The target was an XRE family transcriptional regulator: MLPKKGKKLHLDEEDVAFAMMIAEALDTDLGRTHQGVKTAMRWTGASERSVKHWFAGSHAPRGRHLVALMRNSNPVLTRILVAAGRRDVLLALEVATLRSRLEAMLALLDQFSIDGAHDPARREA

The starting binder was a nanobody, numbered sequentially along its chain: QVQLVESGGGLVQAGGSLRLSCAASGFTVSDNAFGWYRQAPGKQRELVAAIRSSDNTFYADFVKGRFTISRGNAKNTVYLQMNSLSVEDTAVYYCATYIFYIGTGSIYGYWGQGTQVTVSS

In silico complex, binder last:
Amino acid sequence: MLPKKGKKLHLDEEDVAFAMMIAEALDTDLGRTHQGVKTAMRWTGASERSVKHWFAGSHAPRGRHLVALMRNSNPVLTRILVAAGRRDVLLALEVATLRSRLEAMLALLDQFSIDGAHDPARREA
Amino acid sequence: QVQLVESGGGLVQAGGSLRLSCAASGFTVSDNAFGWYRQAPGKQRELVAAIRSSDNTFYADFVKGRFTISRGNAKNTVYLQMNSLSVEDTAVYYCATYIFYIGTGSIYGYWGQGTQVTVSS
């Protein structure tokens, strides 16, 4: 009457693996300080005990608490999107960011062009 | 093939110390988070200690500074140093990790088979 122990776990046995993944993401974003715990409490409305369990990796956030973490924490959102097989969404976000940076750079270059060499603008009237 | 093998358990008198080892194969310890868990007869499994890939550590409240989790990257092994042991620490101790496979986005959890720790009164 010995239960099975020591076997490899797949995704389906994964409350522990998921909890570890979320704990890693929280550590990346907030570290392990008391301020990090207070921040996650503010984001989610969860109790201090629950949030400490998330940081420890003993329990995973569920339901609305997980959504709140995704809303407020890019590391949590990123890990979830990758785990969900949605790297396409992450790529789209990265492309949008790159485009914004390129537009800012082009605007800066146009400013240089406007400032340079241009001088006989007031010959009308 | 990913494997975790725990060792270092045994019989020890109350007040004594043990060092548990979790030897990993098939992946590199330095890049992954680990947890030590325990299960006493008739009880549910509970987290004892965890170490993040950042080397930040977390401990259950009942540890109260008696245990230390660490990694030995040269030996591809994670350790749990247990001091000031009491009868309540008697349990099977398991190490666990999760591995994130970048190419597929898959996440797998792995456990060892466990090592028995028995603390005599």

All structures and outcomes here are computed predictions, not laboratory measurements.

Given F100L, in CDR3, the first variant was expected to far surpass the starting design in binding the target. The binder's Phe100 had rested against target Val82, whereas Leu100 reached both Val82 and Ala83. Nearby, binder Ile102 picked up target Arg87 and binder Ile107 picked up target Ala17, although binder Tyr98 lost its hydrogen bond to target Arg79. Leucine is hydrophobic but smaller and more flexible than phenylalanine, so it may have let the loop settle more closely against the target's helices. This variant became the parent.

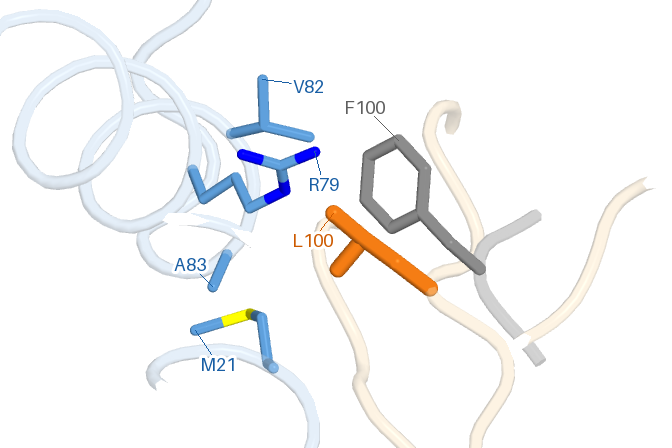
F100L beside target Met21, Arg79, Val82 and Ala83, with the old side chain in gray, the new one in orange and target residues in blue. These views use one predicted model apiece and draw its polar contacts as dashes; the description keeps to bonds found in a majority of the models.

With R52I/N56S, both in CDR2, binding would probably have been severely compromised. In the parent, Arg52 lay against target Ala23, Glu24 and Asp27 and hydrogen-bonded to the backbone of target Phe55 and Ala56. Binder Asn56 hydrogen-bonded to target Asp27 and touched target Arg32. The variant could not be placed reliably on the target, so its contacts were unknown. Disruption of this polar network was a plausible cause, but the pair alone could not show which edit mattered. The parent was kept.

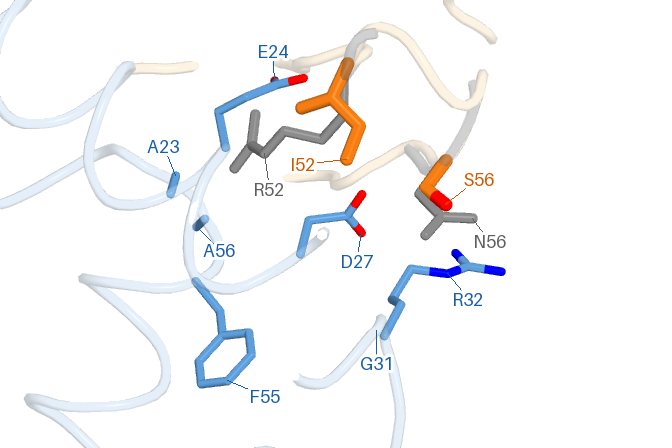
R52I/N56S laid onto the parent's pose, near target Glu24, Asp27, Arg32, Phe55 and Ala56.

Y108W, in CDR3, likely made the binder neither tighter nor looser than the parent. Both the old tyrosine and the new tryptophan leaned on target Lys8, and elsewhere binder Leu100 added a contact with target Met21. Either aromatic ring can lie along a lysine side chain, and the larger one apparently offered no advantage. The edit was not carried forward.

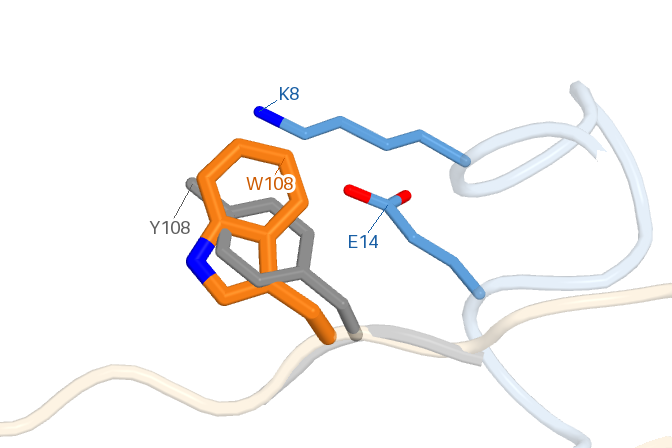
Y108W beside target Lys8 and Glu14.

In a word, the prediction for F58M/G105A was worse, and by a wide margin. In CDR2, Phe58 had contacted target Arg32, Phe55 and Ala56, of which Met58 kept only Ala56. In CDR3, Gly105 had skimmed target residues Val82 to Gly85, while Ala105 pressed against Gly85 and Arg87. Binder Arg52 also lost its packing against target Asp27, as did binder Ile107 against target Ala17. Losing a flat ring could have loosened one patch, and replacing a flexible glycine could have strained the loop at the other, but the effects were not separated. Neither edit was kept.

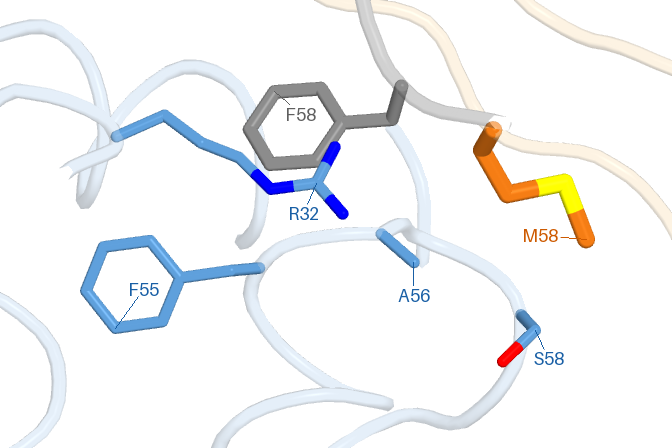
F58M beside target Arg32, Phe55, Ala56 and Ser58.

S53Y, in CDR2, was predicted to render the binder much less potent at binding the target. Ser53 had hydrogen-bonded to target Glu24 through both its backbone and its side chain, and with tyrosine no dependable binding arrangement emerged. Tyrosine also has a hydroxyl, but carries it at the far end of a bulky ring, which probably could not fit so close to the glutamate. The parent stood.

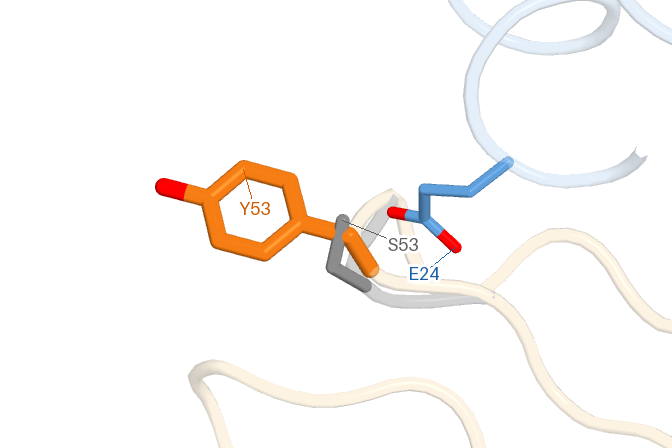
S53Y laid onto the parent's pose, beside target Glu24.

Given G109A, in CDR3, the variant was expected to bind better than the parent. Gly109 had only grazed the target, whereas Ala109 sat against target Glu13 and Ala17. Binder Ile107 also gained a contact with target Phe18. The added methyl group may have filled a small gap, and alanine's more restricted backbone may have steadied the loop. This variant, carrying F100L/G109A, became the parent.

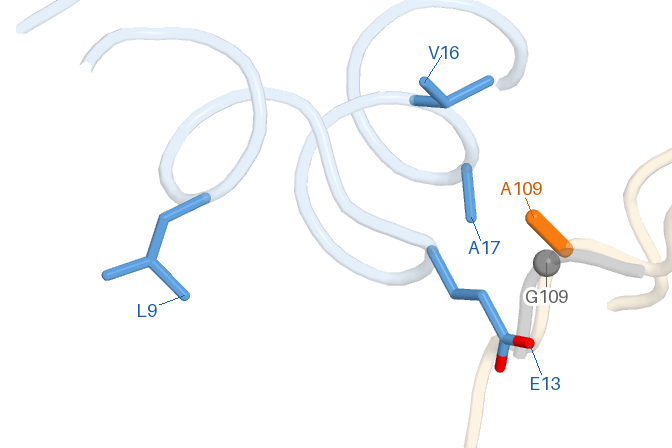
G109A beside target Leu9, Glu13, Val16 and Ala17.

With S53T/I107L, binding would probably have been improved. In CDR2, Thr53 preserved serine's hydrogen bonds to target Glu24 and added packing against it, as suits a side chain with the same hydroxyl and an extra methyl. In CDR3, Leu107 touched target Ala17, Phe18 and Met21, just as isoleucine had, while binder Leu100 gained a contact with target Arg79. Either edit, or both, could have produced a closer fit. They were carried forward together in the new parent.

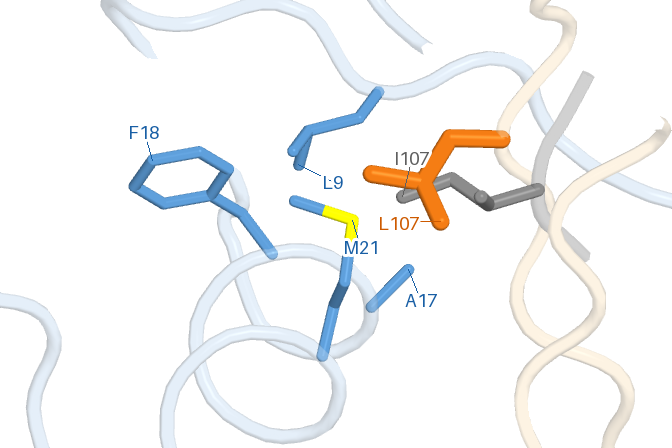
I107L beside target Leu9, Ala17, Phe18 and Met21.

L107V likely made the nanobody a looser binder than this parent. Val107 still met target Ala17 and Met21 but no longer reached Phe18, and binder Leu100 lost its contact with target Arg79. Valine is a carbon shorter than leucine or isoleucine, both of which had reached Phe18, suggesting that this hydrophobic patch needed length as well as a nonpolar surface. Leu107 stayed.

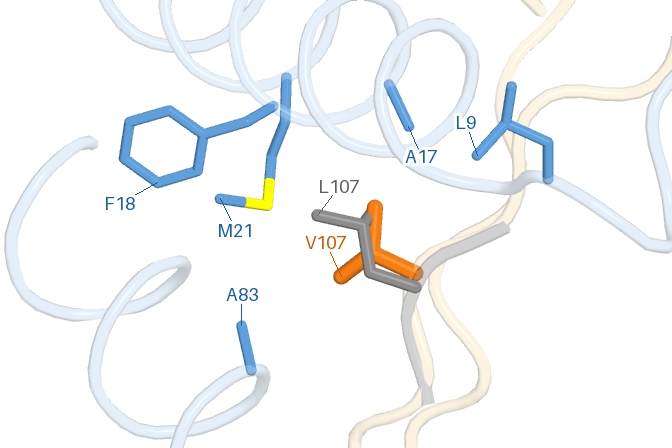
L107V beside target Ala17, Phe18 and Met21.

The prediction for R52F could be summed up as neutral. Phe52 kept arginine's packing against target Ala23, Glu24 and Asp27 and added Arg32, but gave up the hydrogen bonds to the target backbone at Phe55 and Ala56. Binder Phe58 meanwhile lost touch with target Arg32 and Phe55. The broad ring may have made up in packing for what was lost, which implied that a positive charge was not essential here. The parent retained Arg52.

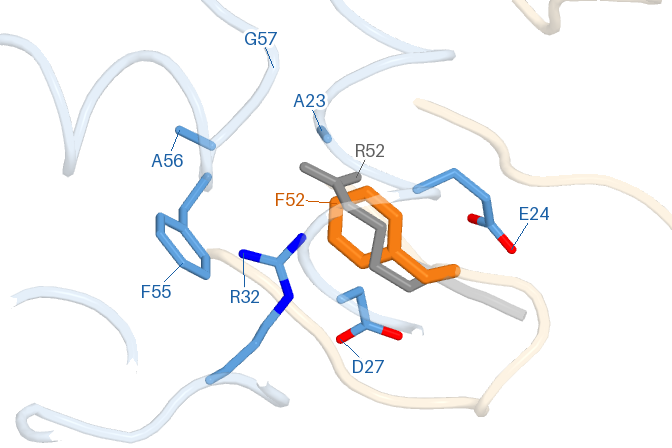
R52F beside target Ala23, Glu24, Asp27, Arg32, Phe55 and Ala56.

N56W rendered the modelled binding far weaker. Trp56 still lay against target Asp27 and Arg32, but asparagine's hydrogen bond to Asp27 was gone. Contacts also disappeared between the binder's framework Leu47 and target Ala56, and between binder Leu100 and target Arg79. A compact amide seemed better suited to this charged patch than a large indole, which may have nudged the whole binder out of position. The edit was dropped.

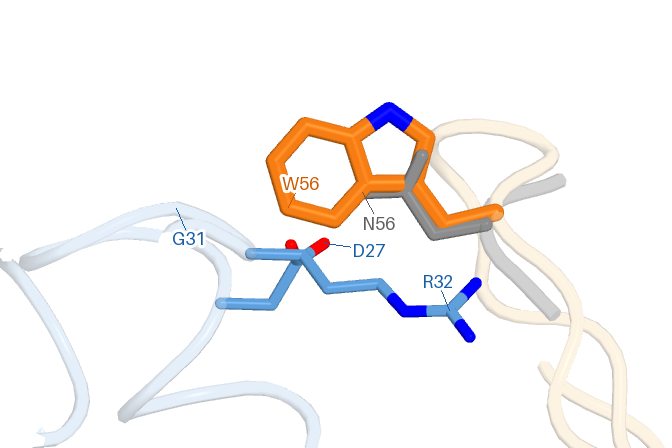
N56W beside target Asp27, Gly31 and Arg32.

Given Y108W/A109D, the variant was expected to fall far short of the parent. Binder Ala109 had rested on target Ala17, which binder Tyr108 only brushed, and the variant had no trustworthy placement from which to read new contacts. Because Y108W alone had been neutral in an earlier parent, suspicion fell mainly on A109D, though it was not tested separately. Pushing a carboxylate against a nonpolar surface strips away its water without supplying a partner. The parent was unchanged.

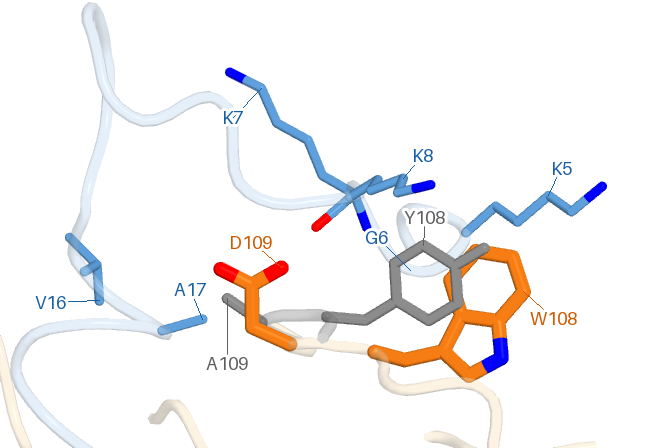
Y108W/A109D laid onto the parent's pose, near target Lys7, Lys8, Val16 and Ala17.

With R52I alone, binding would probably have been badly impaired. Arg52 had bridged the target helix bearing Glu24 and the target backbone at Phe55 and Ala56, but with isoleucine the binder's position became uncertain. This edit could therefore have been enough to explain the earlier R52I/N56S result. Since phenylalanine had been tolerated, shape was a likelier cause than lost charge or hydrogen bonds: isoleucine branches next to the backbone and lacks the reach and flat face that arginine and phenylalanine share. Arg52 remained.

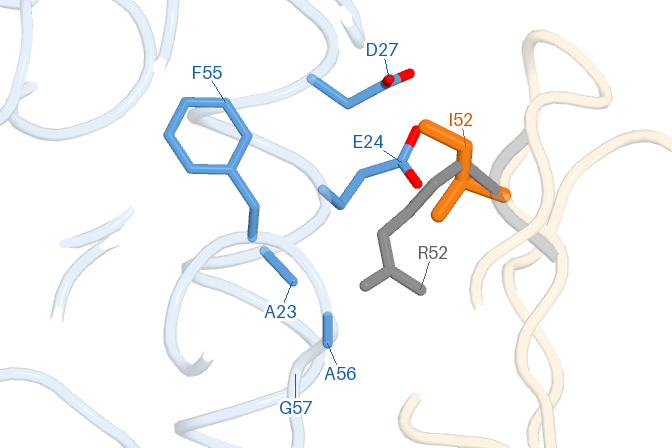
R52I laid onto the parent's pose, near target Ala23, Glu24, Asp27, Phe55 and Ala56.

A33K/G105Y likely made the nanobody a much looser binder. In the parent, Ala33 of CDR1 lay at the edge of contact with target Met20 and Glu24, as did Gly105 of CDR3 with target Val82 and Ala83. No reliable complex was predicted for the variant. Both edits put large side chains where small ones had been, so crowding was plausible, although neither could be singled out. Light contact need not mean spare room. Both edits were discarded.

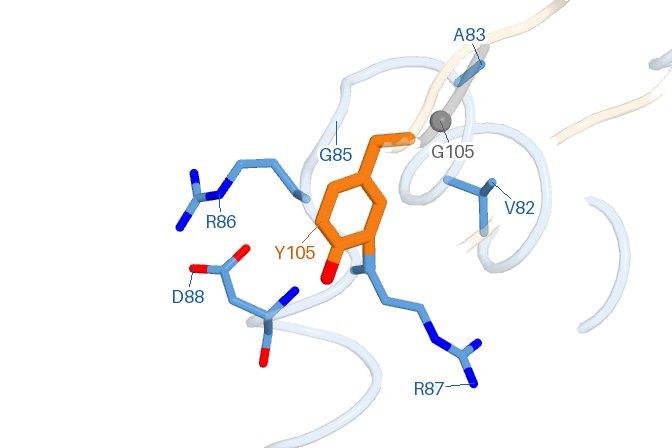
G105Y beside target Val82, Ala83, Gly85 and Arg87.

One word summed up the computed effect of L100V: worse. Leu100 had nestled against target Arg79, Val82 and Ala83, whereas Val100 scarcely reached Val82. Binder Tyr98 also lost its contact with target Glu24. Together with F100L, this suggested a preferred size, with valine too short, phenylalanine too bulky or rigid, and leucine well matched. The parent kept Leu100.

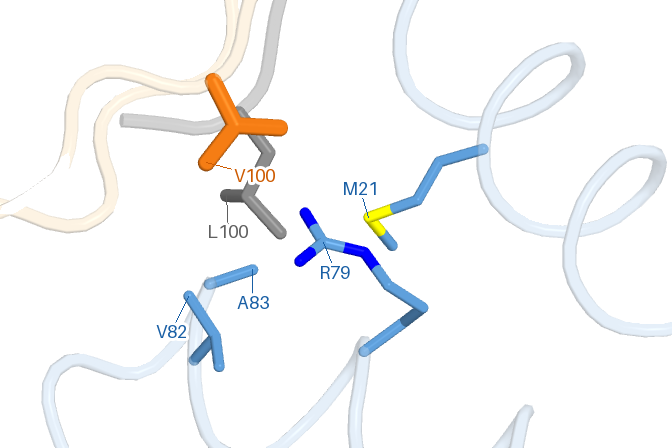
L100V beside target Met21, Arg79, Val82 and Ala83.

I102F/Y108H, both in CDR3, was predicted to render the binder neither more nor less potent. Phe102 kept isoleucine's contact with target Arg87 and added Val82, while His108, like tyrosine, made only glancing contact with target Ala17. The added contact brought no evident gain, so either both positions were permissive or the effects offset each other. Neither edit was adopted.

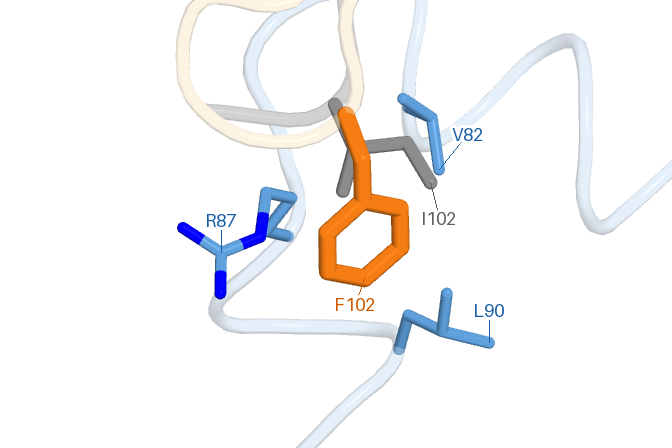
I102F beside target Val82, Arg87 and Leu90.

The best design overall carried S53T/F100L/I107L/G109A. Its interface was modelled with confidence, and it was predicted to bind far better than the start.

Its sequence was: QVQLVESGGGLVQAGGSLRLSCAASGFTVSDNAFGWYRQAPGKQRELVAAIRTSDNTFYADFVKGRFTISRGNAKNTVYLQMNSLSVEDTAVYYCATYILYIGTGSLYAYWGQGTQVTVSS

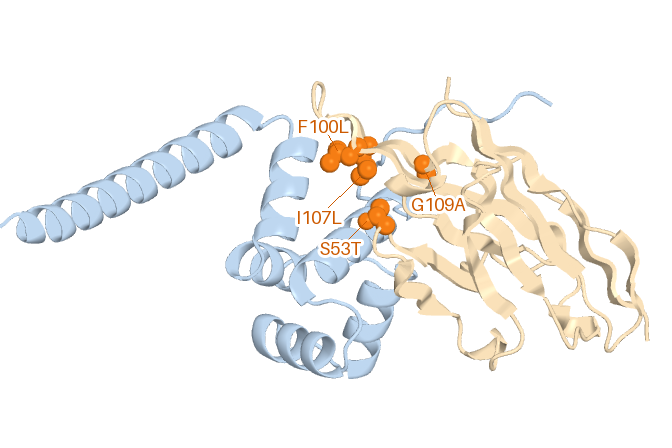
The whole final complex, with the target in pale blue, the binder in pale orange and the side chains changed by S53T/F100L/I107L/G109A as orange spheres.

Taken together, the predictions favored a binder that matched two kinds of surface. The largely nonpolar patches on the target's helices took closely fitted aliphatic side chains from CDR3: Leu100 against target Arg79, Val82 and Ala83, Leu107 against target Ala17, Phe18 and Met21, and Ala109 against target Ala17. The charged patch of target Glu24, Asp27 and Arg32 took compact hydrogen-bonding residues from CDR2, namely threonine or serine at 53 and asparagine at 56. Beside them, the favored designs had a long or aromatic side chain at 52 and retained the ring of Phe58. Binder Tyr37, Leu47, Ser54, Tyr98 and Trp111 also contributed contacts but were never varied.

The predictions disfavored valine at binder positions 100 and 107, phenylalanine at 100, isoleucine at 52, and large rings at 53 or 56. Paired edits argued less firmly against a negative charge at 109, methionine at 58, or larger residues at 33 and 105. Aromatic substitutions at 102 and 108 offered no predicted gain.